Side-chain changes in a minibinder against Mycoplasma ribosome-binding factor A

The target was ribosome-binding factor A from Mycoplasma, a protein that assists maturation of the small ribosomal subunit. The site comprised its N-terminal helix, a nearby strand, and its C-terminal helix with the preceding loop.

Target sequence: MKAKQEKLSKEIYIVMKRIWLTELDEKLYTFIGINHVKLAPNLSTIVIYVDLELLKDKHSSKEILDKLRKLTPFLKHRLIEKLSLPTYFKLVFEEDHFIKQARKVETLINQEFN

Starting binder sequence, 93 residues: SLEEILEAILKDLFARINPEDPDKEKVKKTFKEAAKIIVKFLHANREKYTLDEAVQAFALYLALQLLKQGIMPSPYLDAIKAVGRKHLKKVLQ

Modelled complex:
Amino acid sequence: MKAKQEKLSKEIYIVMKRIWLTELDEKLYTFIGINHVKLAPNLSTIVIYVDLELLKDKHSSKEILDKLRKLTPFLKHRLIEKLSLPTYFKLVFEEDHFIKQARKVETLINQEFN
Amino acid sequence: SLEEILEAILKDLFARINPEDPDKEKVKKTFKEAAKIIVKFLHANREKYTLDEAVQAFALYLALQLLKQGIMPSPYLDAIKAVGRKHLKKVLQ
Repeated sequence: MKAKQEKLSKEIYIVMKRIWLTELDEKLYTFIGINHVKLAPNLSTIVIYVDLELLKDKHSSKEILDKLRKLTPFLKHRLIEKLSLPTYFKLVFEEDHFIKQARKVETLINQEFN
Repeated sequence: SLEEILEAILKDLFARINPEDPDKEKVKKTFKEAAKIIVKFLHANREKYTLDEAVQAFALYLALQLLKQGIMPSPYLDAIKAVGRKHLKKVLQ
């Protein structure tokens, strides 16, 4: 159970990053990180937690998430095709704030030991 | 000693990694390097941290180091937190 979900999560990560690089015309998508892919039971929802840190100087989080939400039908279709997924799941993008908190911890460590 | 506690932490982290995980060796290396740093930091700052705060900092730091190595952290977070809850009280003493 956990091993199959971990494998699928990693496959979705790889495929999504490839779509960013090869199938979208705007360079900004190549700077969107994926930190976490959450699969709901029975694959009813796939939540992709994105890292927008590299884009914050030029773009708001709302702007980037709105772009991804408009692309959701396209991205879902490409995921289904590349991974032979069922068609019934909901694809959702959310910003991951976890990395911002983690970088605060790292900053404190660097201040102490550097 | 802090070194004995670190060795117990690493042994416990390694025991919780799926043996068939294709990232297993990279995760072990990352945990070894990251745990040394965060355990030393938490011990040096033990008066500033509750156990819950230390577990959170431990999990955040290890997850960040996994992400820097190209490893999605989410499959490992439950194990990292469990290890932290089991062992970090001794680090804070």

All structures and outcomes described here were computed, and none was measured experimentally. Each design was made from the best one so far, called the template, and compared with it. Changes were carried forward only where stated.

The first design changed binder loop residue Met72 to Glu, which was predicted to leave the binder holding the target less tightly. Methionine had rested against target Ser9, Lys10, His36 and Val37, whereas glutamate only grazed Asn35 and His36. Binder Ser74 also stopped packing against target His36. In this template, the loop apparently depended on the nonpolar side chain.

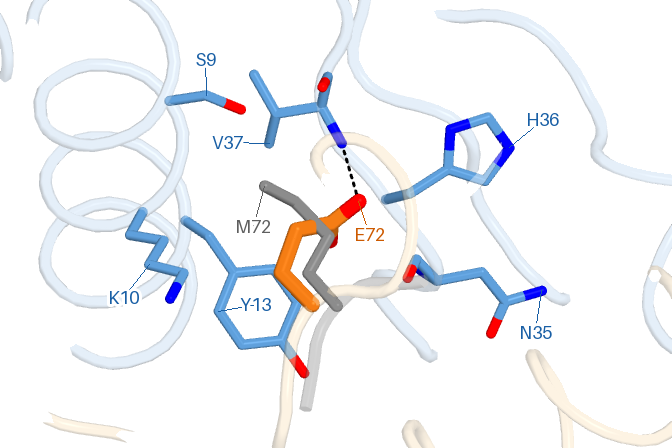
Binder Met72 to Glu near target Ser9, Lys10, His36 and Val37, with the old side chain in gray, the new one in orange and target residues in blue. In every panel, a dashed line is a polar contact in that particular model; the text follows the consensus of the predictions, so the two can differ.

With Phe41 changed to Tyr in its second helix, the binder matched the template in the prediction. Either ring lay against target Leu108, Ile109, Glu112 and Phe113, so the added hydroxyl seemed to fit without contributing.

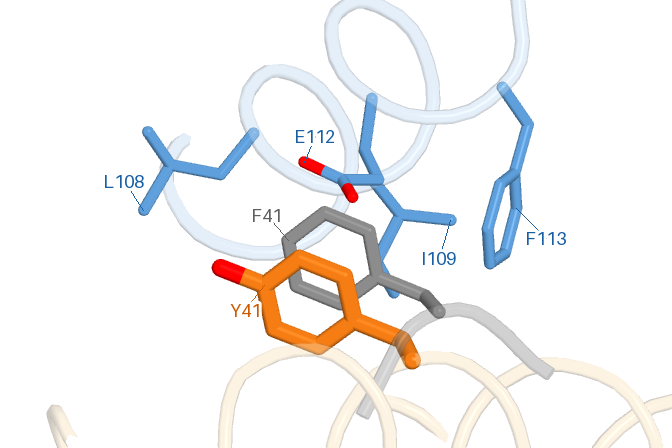
Binder Phe41 to Tyr beside target Leu108, Ile109, Glu112 and Phe113.

The computed result for Ala57 to Glu, in the binder's third helix, was a setback. Alanine had sat against target Val105. The new complex could not be modelled reliably, so a poor fit between a larger, charged group and that nonpolar residue was only a possible cause.

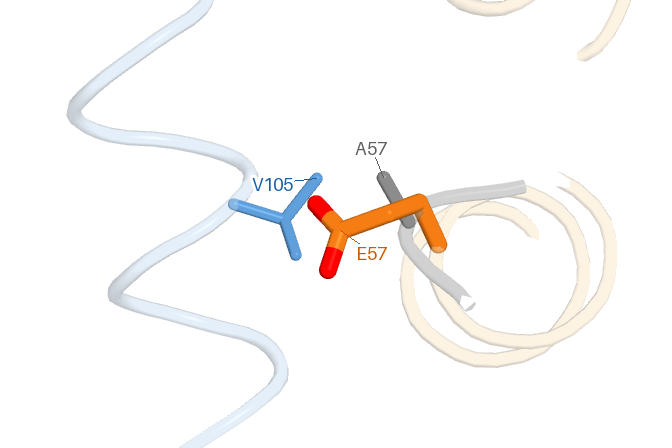
Binder Ala57 to Glu beside target Val105.

Changing Gln65 to Asn in the third helix gave a binder expected to bind much like the template. The shorter amide lost the hydrogen bond to target Glu106 and found no lasting replacement, which suggested that this bond mattered little.

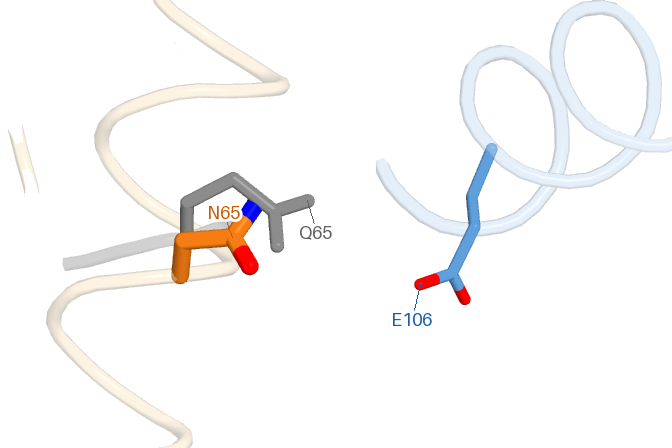
Binder Gln65 to Asn beside target Glu106.

Pro73 to Tyr, in the loop after the binder's third helix, was predicted to tighten binding. Proline had only brushed target Asn35. Tyrosine packed against Asn35, His36 and Phe98 and hydrogen-bonded to Asp96. A large ring with a polar tip probably suited this spot because it could reach both the target's strand and the start of its C-terminal helix. This design became the template.

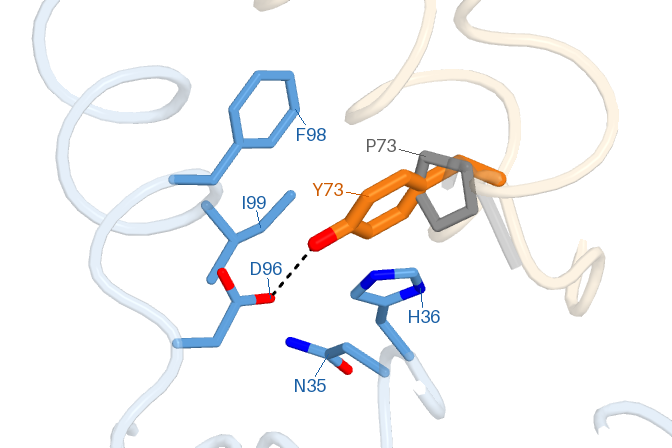
Binder Pro73 to Tyr among target Asn35, His36, Asp96 and Phe98.

With Met72 changed to Glu in this new background, the binder roughly equalled the template in predicted binding. Glutamate gave up methionine's contacts with target Ser9 and Lys10, kept those with Tyr13 and His36, and hydrogen-bonded to the Val37 backbone. Binder Ser74 lost its hydrogen bond to target His36. The neighbouring Tyr73 may have steadied the binder loop enough for glutamate to find a compensating partner.

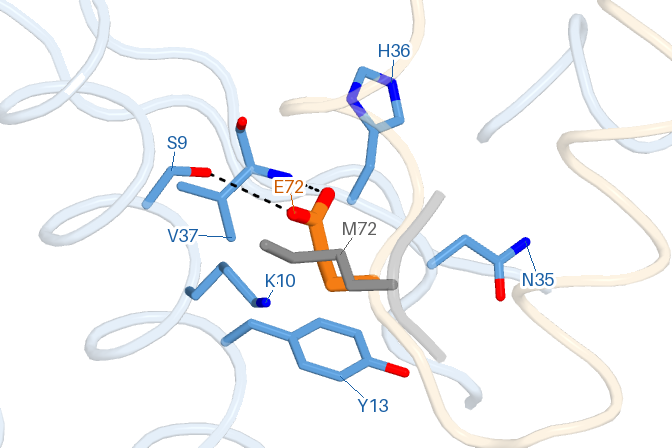
Binder Met72 to Glu near target Tyr13, His36 and Val37.

For the combined binder changes Phe41 to Tyr, Tyr61 to Ile and Leu64 to Val, the prediction was a large setback. No dependable model of the complex emerged. In the template's third helix, Tyr61 had contacted target Glu106 and Ile109, and Leu64 had contacted target Ile99, Ala102, Arg103 and Glu106. Since Tyr41 had been tolerated earlier, suspicion fell on the two smaller, beta-branched replacements, although their effects could not be separated.

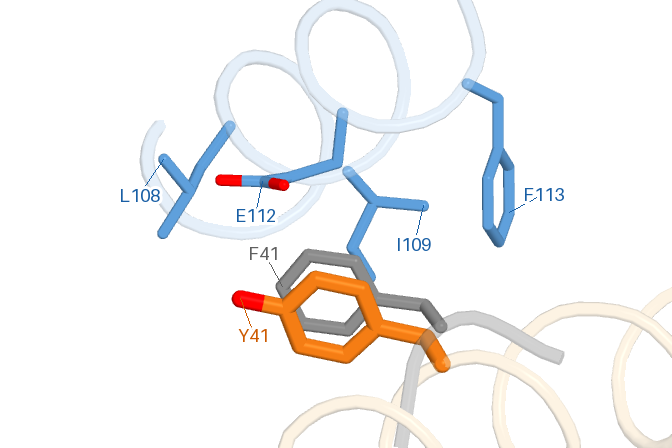
Binder Phe41 to Tyr, one of this design's changes, with target Leu108, Ile109, Glu112 and Phe113.

Changing Leu67 to Val in the third helix produced a stronger predicted binder. Valine kept the contacts with target Asn35 and Ile99, and the gains appeared nearby. Binder Met72 now reached target Asn35, while binder Tyr73 made a backbone-to-backbone hydrogen bond with that residue and packed against target Asp96. The shorter side chain may have let the loop settle closer to the strand. Val67 joined Tyr73 in the template.

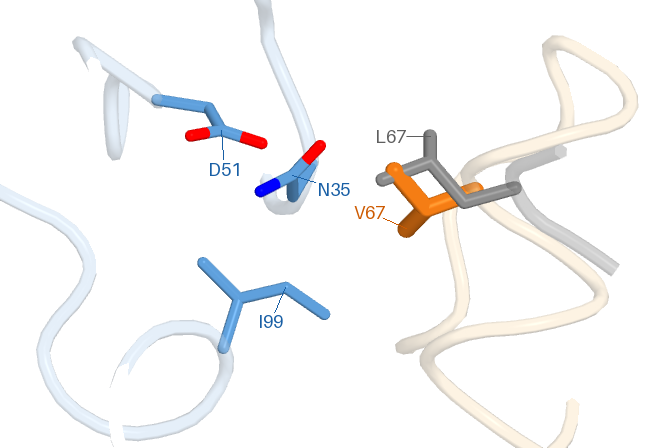
Binder Leu67 to Val near target Asn35, Asp51 and Ile99.

Together, the binder changes Leu60 to Phe, Tyr73 to Gln and Leu77 to Tyr were predicted to loosen binding greatly. Phe60 in the third helix and Tyr77 in the fourth kept the leucines' partners, including target Phe98. Gln73, however, touched only Phe98 and lacked tyrosine's hydrogen bonds, and binder Val67 lost target Asn35. A new contact between binder Ala57 and target Val105 did not compensate. Removal of the Tyr73 ring was the likeliest cause, but it was not isolated.

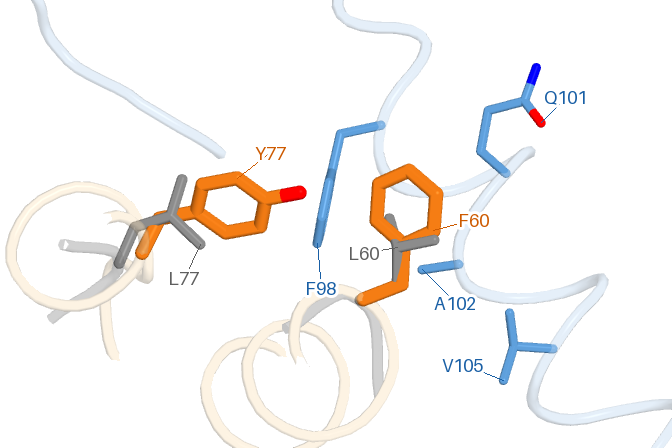
Binder Leu60 to Phe and Leu77 to Tyr with target Phe98, Gln101, Ala102 and Val105.

With Phe41 to Tyr as its only change, the binder again matched the template in the calculation. The ring still met target Leu108, Ile109, Glu112 and Phe113, consistent with a patch that accepted either aromatic residue.

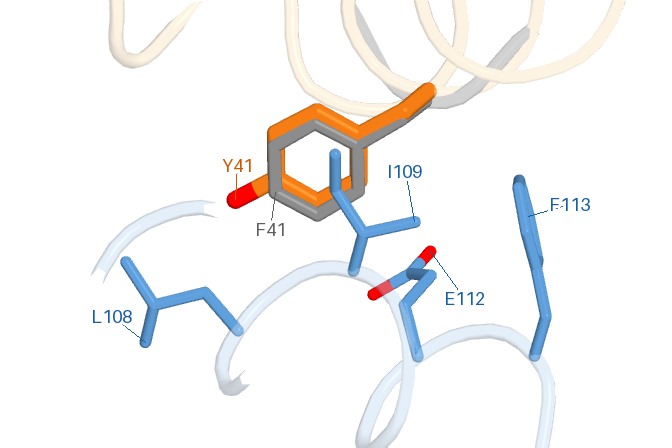
Binder Phe41 to Tyr against target Leu108, Ile109, Glu112 and Phe113.

The combination of Asp23 to Pro, Phe41 to Ser and Gln56 to Ile was a predicted setback for the binder. Proline removed a loop salt bridge to target Lys10, and binder Tyr76 lost its hydrogen bond to the same lysine. Serine hydrogen-bonded to target Glu112 and still touched Phe113, but no longer reached Leu108 or Ile109. Isoleucine, in the third helix, lost glutamine's faint contacts. Either the missing charge pair or the reduced nonpolar packing could have been responsible.

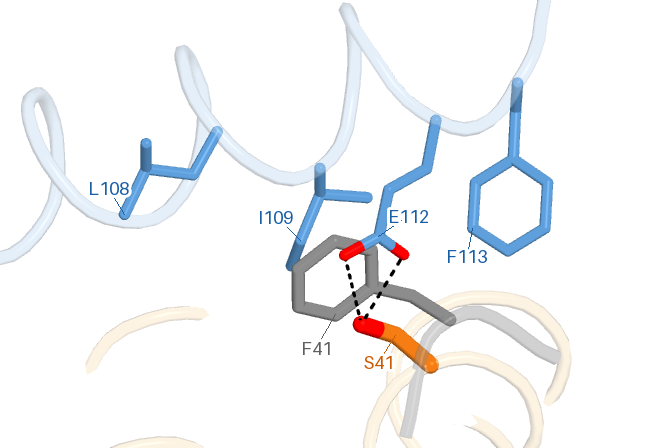
Binder Phe41 to Ser with target Leu108, Ile109, Glu112 and Phe113.

Changing Ala44 to Leu in the binder's second helix left modelled binding about the same. Alanine had skimmed target Glu112, while leucine rested on Phe113. This extra packing at the end of the target chain may have been too exposed to help.

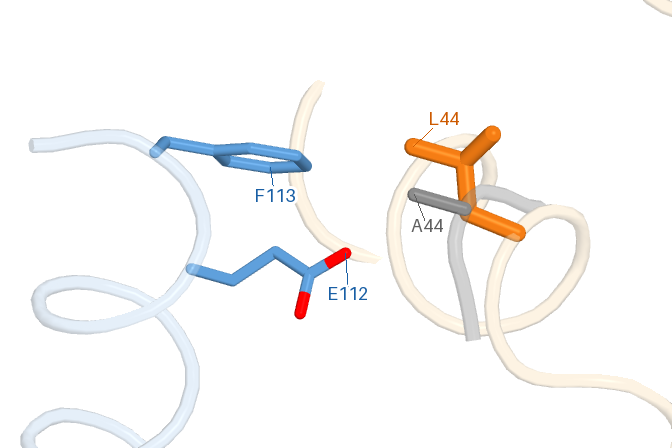
Binder Ala44 to Leu beside target Glu112 and Phe113.

Gln56 to Glu was expected to leave the binder holding the target about as tightly. Both side chains made only glancing contact with target Phe98 and Gln101, so the new charge probably remained in solvent.

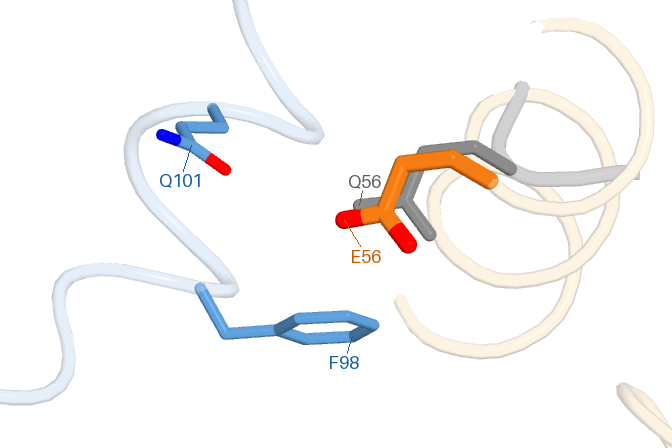
Binder Gln56 to Glu near target Phe98 and Gln101.

With Tyr61 changed to Val, the binder stayed level with the template in the prediction. Tyrosine had packed against target Glu106 and Ile109, whereas valine scarcely reached Val105 and Ile109. Binder Ile37, Leu60 and Met72 also lost some packing, perhaps offset by a new hydrogen bond from binder Tyr73 to target His36. This tolerance cast suspicion on Leu64 to Val in the earlier combination, without establishing it as the cause.

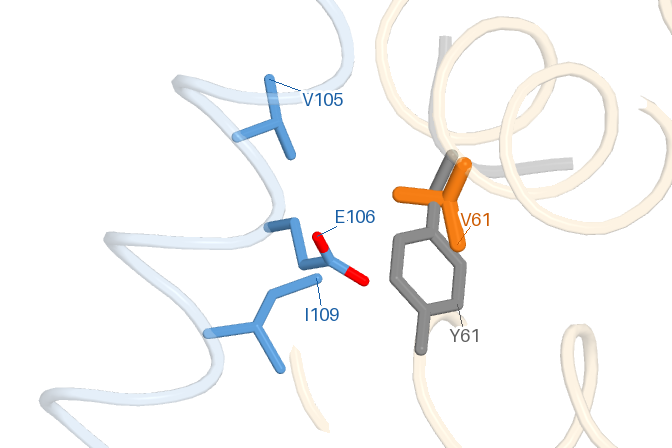
Binder Tyr61 to Val near target Val105, Glu106 and Ile109.

The computed result for the binder changes Glu3 to Gln, Thr30 to Val and Met72 to Ile was an improvement. Positions 3 and 30, in the first and second helices, had no persistent target contact before or after. Isoleucine kept target Ser9, Lys10, Tyr13 and Asn35 and exchanged His36 and Val37 for Ile34. Binder Ser74 traded packing against target His36 for a hydrogen bond to the Val37 backbone, and binder Tyr76 gained packing against target Lys10. The branched nonpolar side chain may have seated the loop better, though the other changes could have acted through the fold. All three were carried forward.

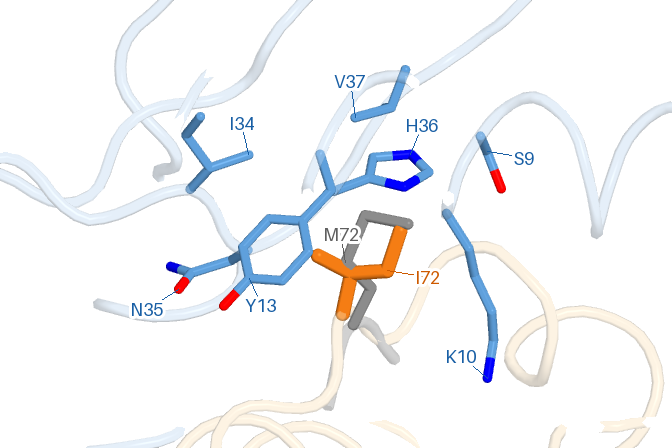
Binder Met72 to Ile among target Ser9, Lys10, Tyr13, Ile34 and Asn35.

Changing Asn45 to His in the binder's second helix gave predicted binding similar to the template's. Histidine preserved the hydrogen bond to target Glu112 and added packing against it, apparently filling the same polar role.

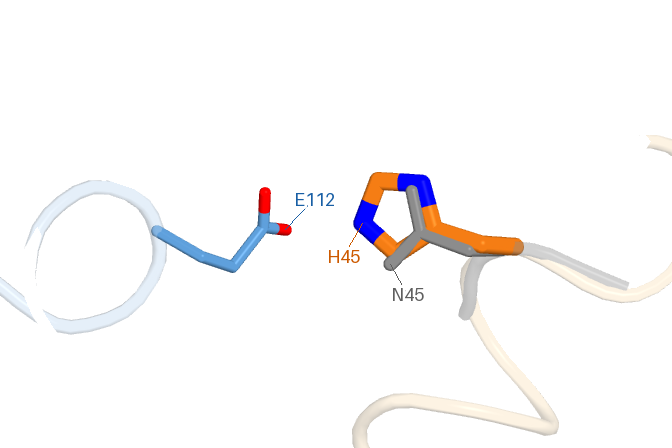
Binder Asn45 to His beside target Glu112.

Ala63 to Gly, in the binder's third helix, was predicted to weaken binding. The alanine methyl had pressed against target Phe98, while glycine hardly met Phe98 or Ile99. Binder Ile37 also lost contact with target Phe113. Both the missing methyl and glycine's tendency to destabilize helices could have contributed.

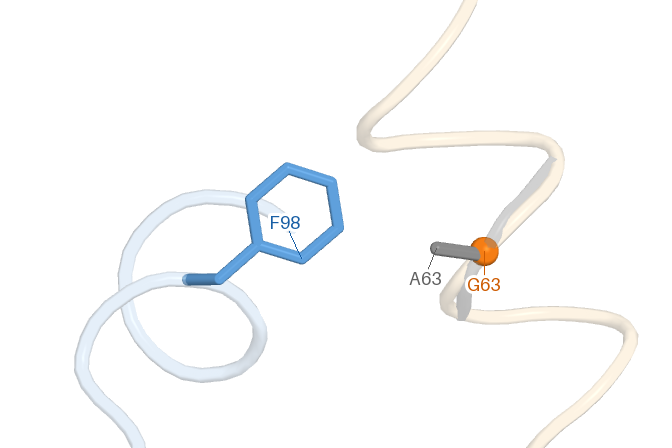
Binder Ala63 to Gly beside target Phe98.

With Ile72 changed to Asn, the binder fell far below the template in predicted binding. Asparagine touched only target His36, in place of Ser9, Lys10, Tyr13, Ile34 and Asn35. The backbone hydrogen bond from binder Tyr73 to target Asn35 disappeared, as did the bond from binder Ser74 to target His36. Because the longer glutamate had been tolerated beside Tyr73, polarity alone seemed an incomplete explanation, and asparagine may also have been too short to find a compensating partner.

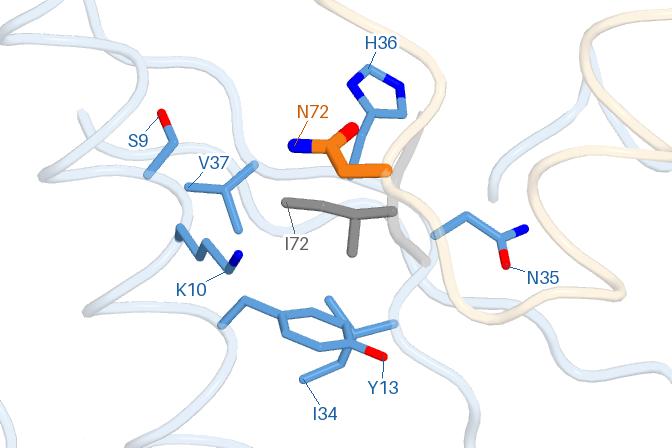
Binder Ile72 to Asn among target Ser9, Lys10, Tyr13, Ile34, Asn35 and His36.

Changing Leu60 to Ser yielded a binder computed to bind much like the template. Serine retained target Phe98 and Ala102 but lost Gln101 and Val105. Among other shifts, binder Gln56 now packed against target Phe98 and hydrogen-bonded to Gln101, which may have made up the difference.

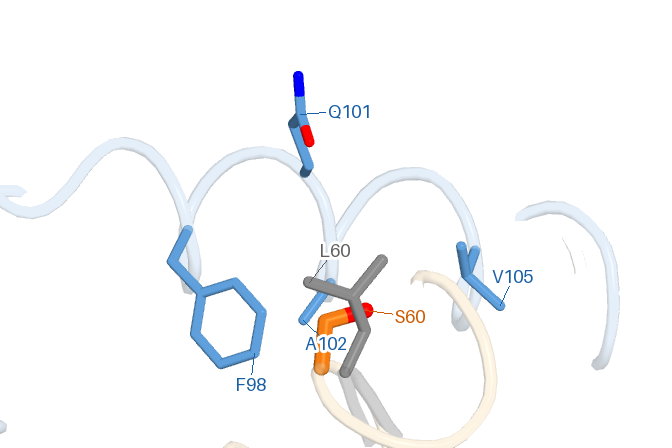
Binder Leu60 to Ser with target Phe98, Gln101, Ala102 and Val105.

The best design overall carried Glu3 to Gln, Thr30 to Val, Leu67 to Val, Met72 to Ile and Pro73 to Tyr. It was predicted to bind far better than the starting binder, and its interface was modelled with confidence.

Final binder sequence: SLQEILEAILKDLFARINPEDPDKEKVKKVFKEAAKIIVKFLHANREKYTLDEAVQAFALYLALQLVKQGIIYSPYLDAIKAVGRKHLKKVLQ

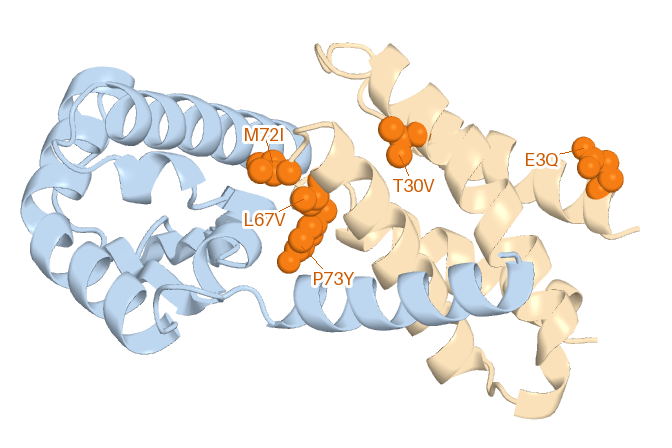
The whole final complex, with the target in pale blue, the binder in pale orange and side chains that differ from the start as orange spheres.

For this target, the predictions favored a binder loop seated closely against the strand from Ile34 to Val37. The clearest gains came from tyrosine at binder position 73, supplying a ring and a hydrogen bond to target Asp96, and from a compact valine at 67. Position 72 was best served by a sizeable nonpolar side chain, isoleucine in the best design. Along the target's C-terminal helix, the predictions favored alanine at binder positions 57 and 63. Evidence from combined changes alone also supported keeping an aromatic ring at 41, leucine at 64 and aspartate at 23, the last facing target Lys10.

Binder positions 44, 45, 56, 60, 61 and 65 each accepted a single change without predicted gain or loss, so a visible contact was not necessarily an important one. The predictions argued against glutamate at 57, glycine at 63, asparagine at 72, glutamate at 72 without the neighbouring tyrosine, and removal of the ring at 73.